# Substitutions in a minibinder against a mycobacterial CdiI domain protein

A methionine flanked by isoleucines marks the largely helical, greasy site on this target, a CdiI immunity protein domain-containing protein from Mycobacteriaceae. All structures and binding outcomes here were computed, not measured.

Target sequence: MASTYRETINHEELEIVAWGFLRSEFTSQIYSDWPIDRRVDAYLLHYGPTRLLNDGSAYNALIDCIMANIGPALRNEPGSAPEG

Starting binder, 67 residues: SIIADLVGLLHALIKYGQDRLAGIRASGDTSKAAKADIKSIKSKMRPLRSTLPEGQRALAEERARNQ

Computed backbone of the complex, before any changes:
């Protein structure tokens, strides 16, 4: 029932943030000792939107979007794409 | 390389899902909500497990190009 009125974060925005994370430096093996939560927190603090840090259900949905989009991210890797 | 980084992230996401499942199982919680959560986590992990061999193949191809 209802999603209680959707505040300011919708599914399309979560997808944009998830793709930003997947293309960011926080996927690098330099951060291999950081659990996923720590990497995502750092991404949000550096690039925003920081309001996701305060909304646990939106934050969890962001993790789900990352899980859903890592496959497409692998296939869209710049080193194998024409522009790259 | 970016492919190697993303393969590493895949391993970390699969471990994250496995750890969540193990935590629910260890808690002994058999409620309807816990069973729904287990089902949800498994369904999100299934595509990760399919994607891992794709990433490993892409990494092997990258290594072959660099010979």
């Amino acid at each position: 029932m209802a999603s209680t009125y959707r505040e300011t974060i919708n599914h399309e925005e979560l997808e944009i943030v998830a793709w930003g994370f997947l293309r960011s430096e926080f996927t690098s093996q330099i951060y291999s000792d950081w659990p996923i939560d720590r990497r995502v927190d750092a991404y949000l603090l550096h690039y925003g939107p920081t309001r996701l840090l305060n909304d646990g259900s939106a934050y969890n949905a962001l993790i789900d979007c990352i899980m859903a989009n890592i496959g497409p991210a692998l296939r869209n890797e710049p080193g194998s794409a024409p522009e790259g | 390389s970016i492919i190697a980084d993303l393969v590493g992230l895949l391993h970390a996401l699969i471990k994250y899902g496995q750890d969540r499942l193990a935590g629910i199982r260890a808690s002994g919680d058999t409620s309807k909500a816990a069973k729904a959560d287990i089902k949800s986590i498994k369904s999100k992990m299934r595509p990760l497990r399919s994607t891992l061999p794709e990433g490993q193949r892409a990494l092997a191809e990258e290594r072959a190009r660099n010979q």

The binder's first helix lay across the target's F21, I36, M67 and I70. Its second helix also reached M67 and formed salt bridges to the target's D64 and R75. Each variant was built on, and compared with, the working design, the leading sequence at that point.

## E to R at position 54

The binder's E54, in helix 2, formed the salt bridge with the target's R75. Bearing arginine instead, the binder was predicted to bind with about unchanged strength. R54 made no lasting target contact, so the bridge appeared dispensable.

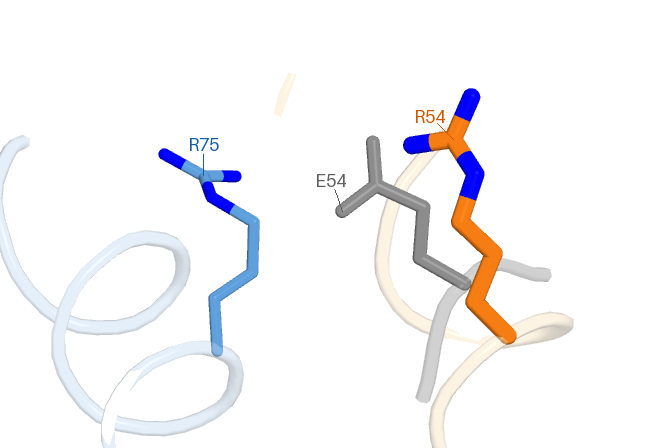
E to R at position 54 near target R75, with the old side chain gray, the new one orange and target residues blue. Throughout, dashed lines are the polar contacts of just the one model drawn; the text counts only contacts that most of the models share.

## E to S at position 54

The same bridging glutamate became a small, neutral serine. This variant was predicted to associate about as readily as the working design. S54 also lost touch with the target, and E54 stayed.

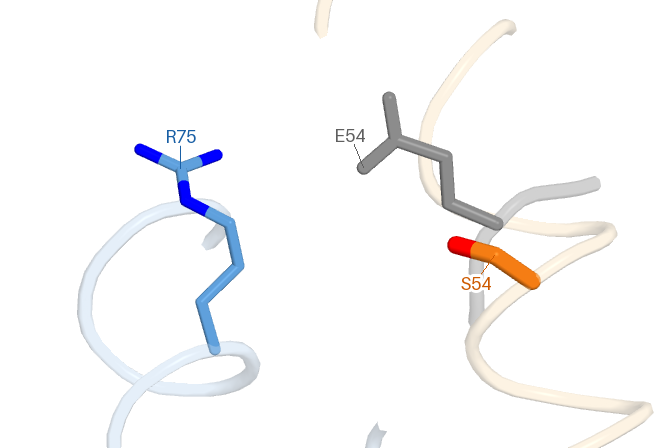
E to S at position 54, with target R75.

## L to R at position 10

The binder's L10, in helix 1, rested against the target's I70. Our calculations indicated that arginine here strongly disfavored complex formation. The binder could no longer be placed reliably, plausibly because a charge suited this hydrophobic surface poorly.

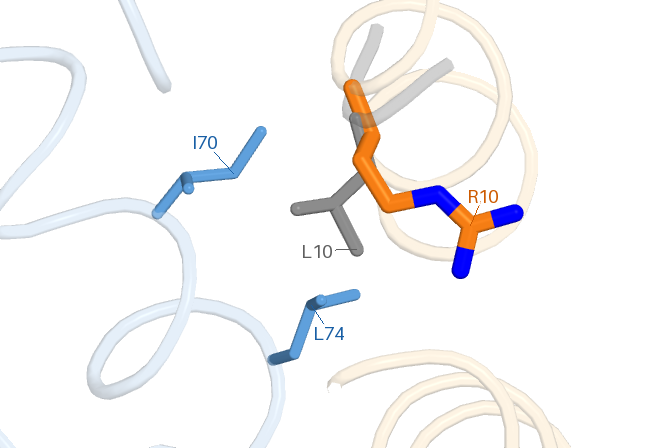
L to R at position 10, with target I70 and L74.

## I to H at position 2 and Y to W at position 16

In helix 1, I2 lay against the target's E77, while Y16 grazed its D37, I63 and M67. With both substitutions, predicted binding was about the same. H2 kept E77 and hydrogen-bonded to the backbone of target L22, and W16 settled against target I36, I63 and M67. The added contacts brought no net benefit, and neither substitution was kept.

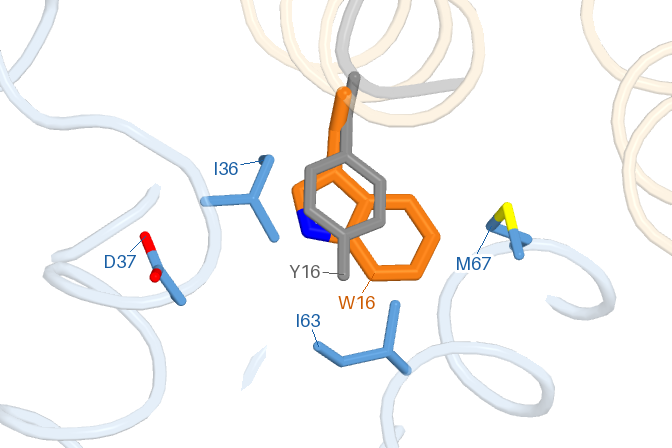
Y to W at position 16, with target I36, D37, I63 and M67.

## R to K at position 20

R20, in the binder's first helix, had no persistent target contact. The lysine variant was predicted to associate more readily and became the working design. K20 stayed clear of the target too, so the contacts offered no explanation.

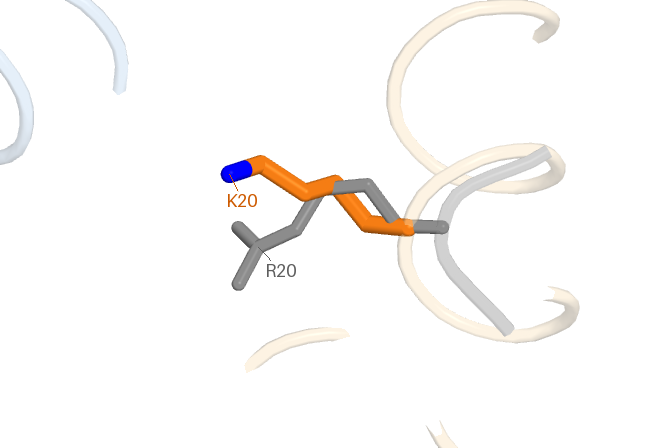
R to K at position 20, with no target residue close enough to draw.

## I to Q at position 3

The binder's I3, early in helix 1, only brushed the target's L74. The calculations indicated that glutamine disfavored complex formation. Q3 did hydrogen-bond to the L74 backbone, but that may not have repaid the cost of drawing a polar amide out of water.

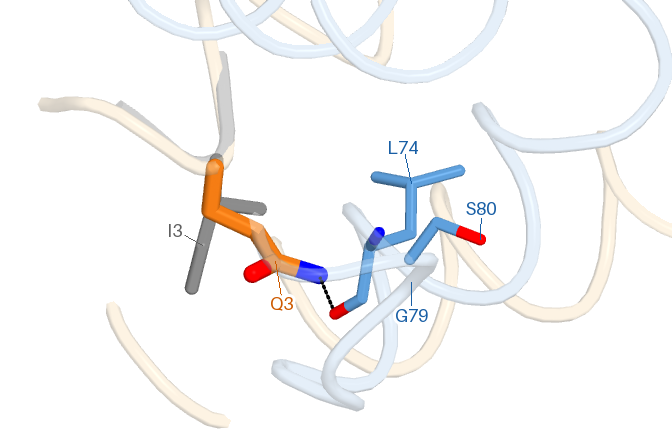
I to Q at position 3, with target L74, G79 and S80.

## L to M at position 10

Methionine replaced the binder leucine that sat against the target's I70. The resulting binder was predicted to bind less strongly. M10 still reached I70, but the neighboring L9 lost the target's R39. Taken with the arginine result, this suggested that leucine's shape mattered as well as its hydrophobicity.

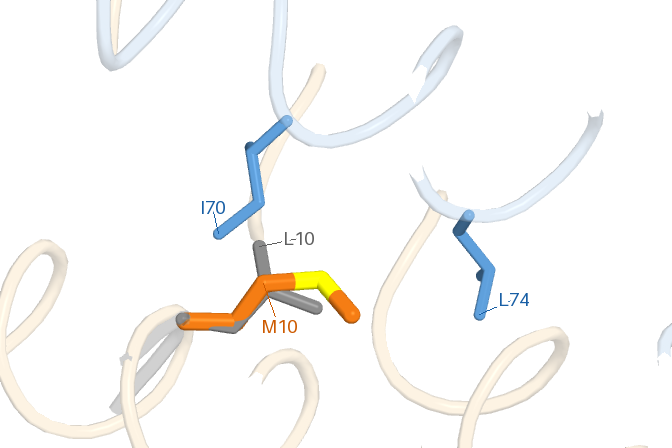
L to M at position 10, with target I70 and L74.

## G to L at position 17 and S to A at position 50

G17, in helix 1, scarcely met the target's M67, and S50, in helix 2, had no regular target partner. The double variant was predicted to associate more readily and became the working design.

L17 now packed against M67, as did the binder's K44, while its Y16 gave up that contact. A50 remained off the interface. Leucine may have filled empty space, and both new residues favor helices more than the old ones, but their contributions could not be separated.

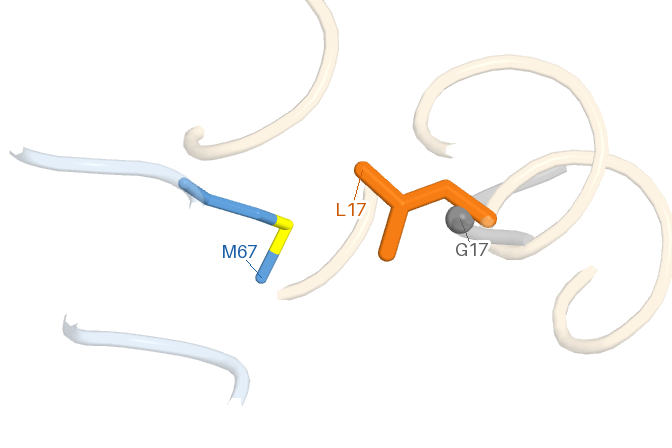
G to L at position 17, with target M67.

## D to T at position 5 and Y to I at position 16

In helix 1, D5 lay against the target's T27 and S28 and hydrogen-bonded to the backbone of its Q29. Y16 contacted target I36 and I63. By our calculations, the pair of substitutions strongly disfavored complex formation.

T5 kept T27 and S28 but lost the hydrogen bond, and I16 reached only I36. The binder's A12 also lost I36, and its L13 lost target I66 and I70. Either β-branched newcomer could have unsettled the helix.

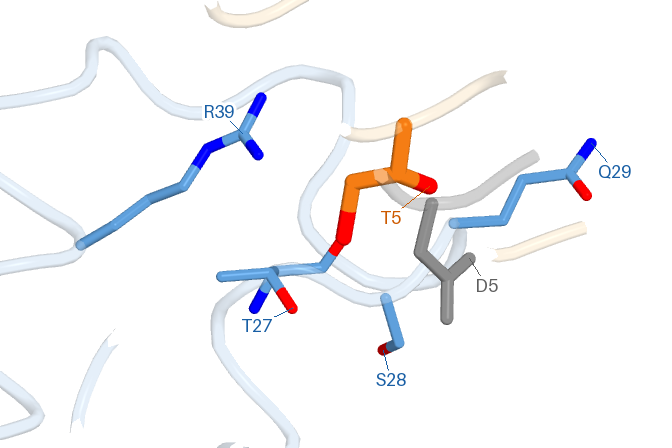
D to T at position 5, with target T27, S28, Q29 and R39.

## I to L at position 3

Leucine replaced the isoleucine that skimmed the target's L74. Predicted binding strength was essentially unchanged, and I3 stayed. L3 only grazed target L74 and S80. Given the glutamine result, this edge position seemed to prefer a nonpolar side chain without needing an exact shape.

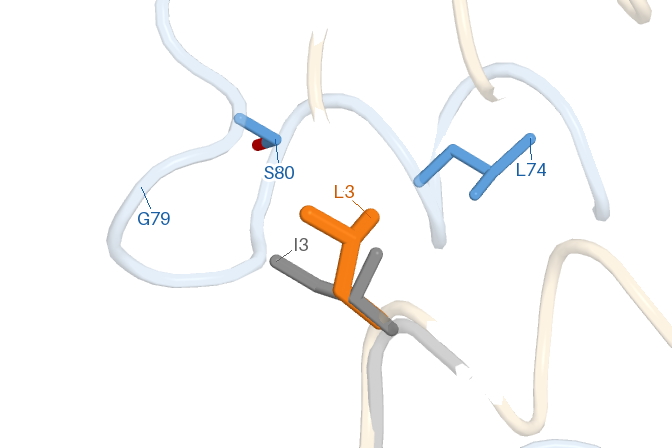
I to L at position 3, with target L74, G79 and S80.

## L to Q at position 48

The binder's L48, in helix 2, leaned on the target's M67. The glutamine variant was predicted to associate less readily. Q48 kept the contact, but the binder's L13 lost target I66. An amide was probably a poorer partner for methionine's nonpolar side chain.

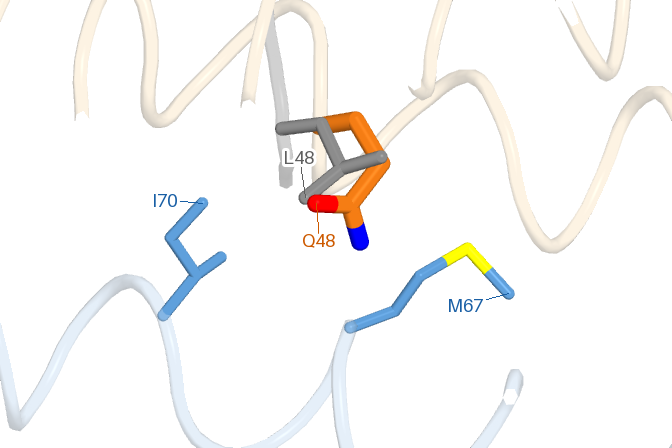
L to Q at position 48, with target M67 and I70.

## L to F at position 13

L13 sat centrally in helix 1, among the target's I36, I66, M67 and I70. The calculations indicated that phenylalanine was roughly neutral toward complex formation, so L13 stayed. F13 kept all those partners, while the binder's L9 lost I36 and its I3 gained target E77. The pocket apparently had room for a phenyl ring.

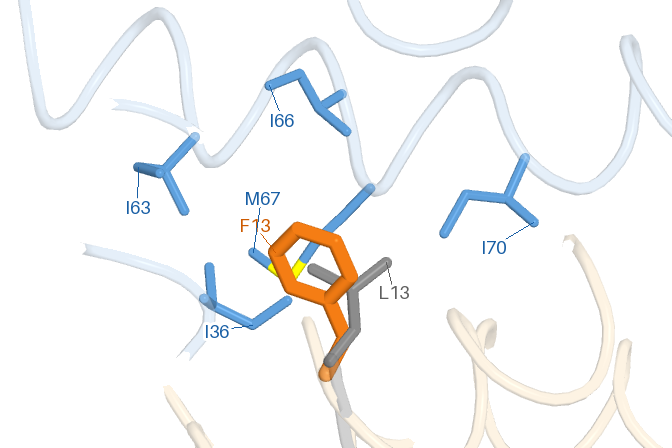
L to F at position 13, with target I36, I63, I66, M67 and I70.

## P to A at position 53

P53, in the binder's second helix, made no sustained target contact. Bearing alanine, the binder was predicted to bind more strongly, and this became the working design.

A53 made no contact either, but the adjacent E54 now packed against the target's R75, while the binder's A12 lost target I36. Proline lacks the backbone NH that helical hydrogen bonding needs, so removing it may have steadied helix 2.

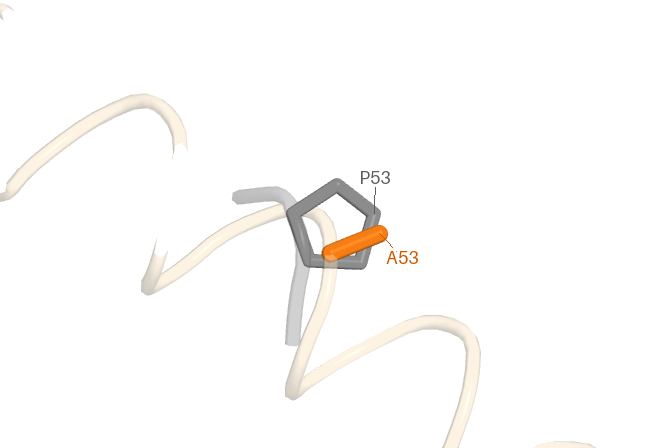
P to A at position 53, with no target residue close enough to draw.

## T to E at position 51 and G to M at position 55

In helix 2, T51 lightly touched the target's G71 and L74, and G55 just reached L74. The double variant was predicted to associate far less readily.

E51 formed a salt bridge with target R75, and M55 pressed against L74. However, the binder's E54 lost R75 entirely and its L9 lost target R39. Since the E54 bridge had seemed dispensable, crowding by one or both larger side chains was a likelier cause.

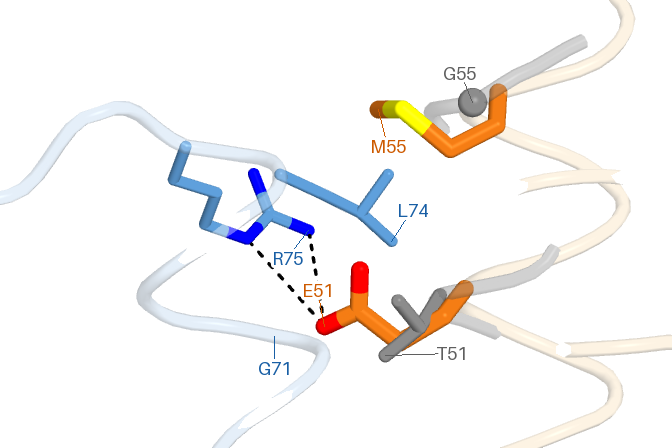
T to E at position 51 and G to M at position 55, with target G71, L74 and R75.

## L to W at position 13

Tryptophan replaced the leucine held among the target's I36, I66, M67 and I70. Our calculations indicated that it strongly disfavored complex formation. W13 kept these partners and added target I63, but the binder's Y16 lost I63 and its L9 lost I36 and R39. The indole, bulkier than a phenyl ring, probably displaced its neighbors.

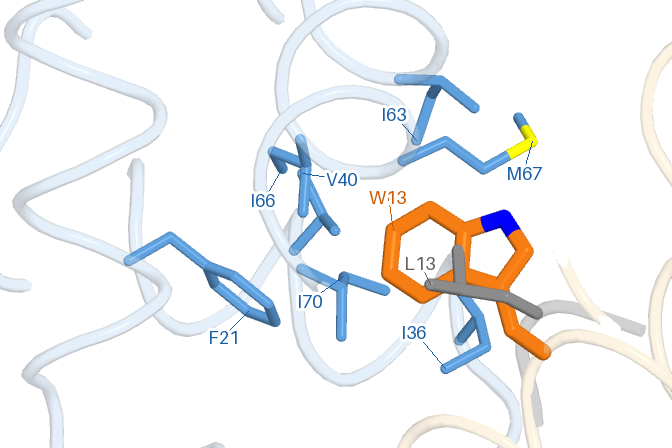
L to W at position 13, with target F21, I36, V40, I63, I66, M67 and I70.

## L to I at position 13

The same pocket leucine became its isomer, isoleucine. This binder was predicted to bind much less strongly. I13 held target I36 and M67 but missed I66 and I70, and the binder's Y16 shifted from target I63 to D37. Branching nearer the backbone seemingly denied isoleucine the reach of leucine or phenylalanine.

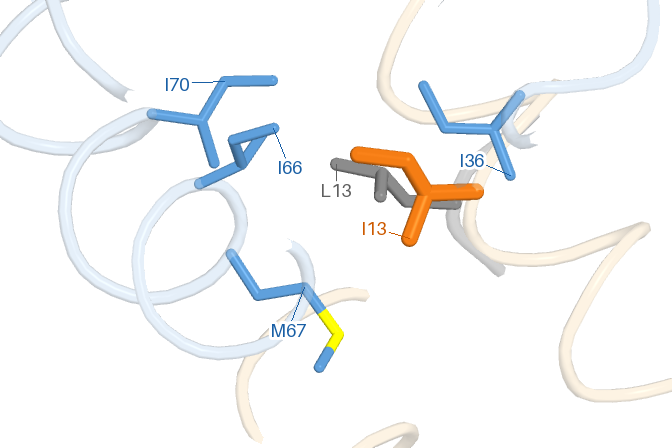
L to I at position 13, with target I36, I66, M67 and I70.

## L to M at position 6 and K to I at position 44

L6, in helix 1, contacted the target's A73 and L74. K44, in helix 2, bridged to target D64 and lay along M67. The double variant was predicted to associate less readily. M6 kept its partners and added target T27, while I44 retained only M67. The lost salt bridge was a plausible cause, though neither substitution was tried alone.

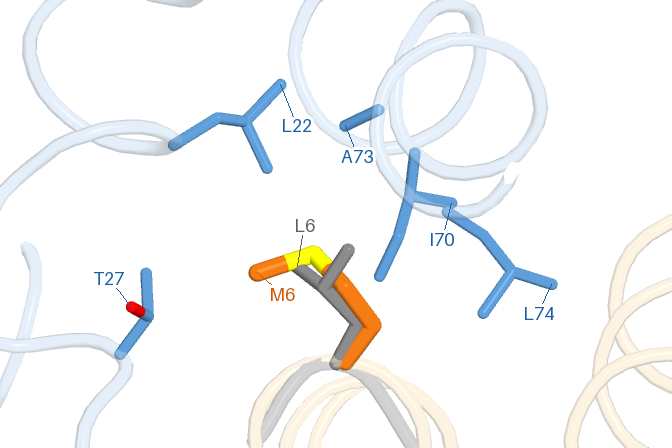
L to M at position 6, with target L22, T27, I70, A73 and L74.

## The final design

The best design carried R to K at position 20, G to L at position 17, S to A at position 50 and P to A at position 53. It was predicted to bind far better than the starting binder, with a confidently modelled interface.

Final sequence: SIIADLVGLLHALIKYLQDKLAGIRASGDTSKAAKADIKSIKSKMRPLRATLAEGQRALAEERARNQ

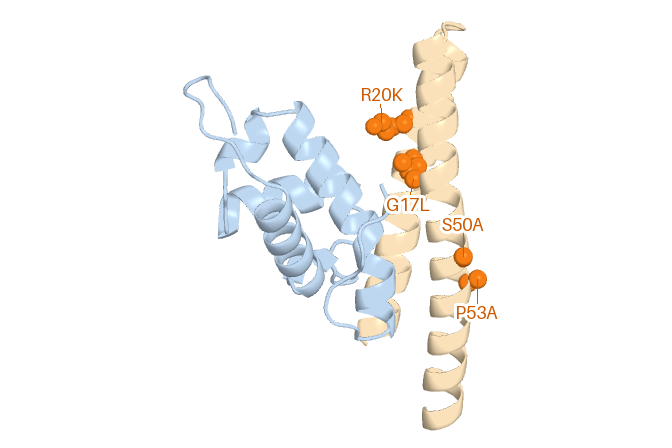
The final complex, with the target pale blue, the binder pale orange and side chains that differ from the start as orange spheres.

## What this target wants from a binder

The predictions favor a leucine-rich helical face. Binder L6, L9, L10 and L13 covered the target's hydrophobic patch around I36, I70 and L74, while L17 and L48 met its M67. Position 13 accepted leucine or phenylalanine, but not tryptophan or isoleucine. Position 10 preferred leucine to methionine and especially to arginine. Positions 3 and 48 fared better with aliphatic side chains than with glutamine.

At the rim, the predictions support keeping binder D5 for the target's Q29 backbone, an aromatic residue at position 16, and K44 opposite target D64, although that evidence came from paired substitutions. The salt bridge to target R75 appeared optional. Off the interface, they favor lysine at position 20 and alanine over proline at position 53. They argue against enlarging positions 51 and 55 together, and against adding contacts at the expense of the central packing.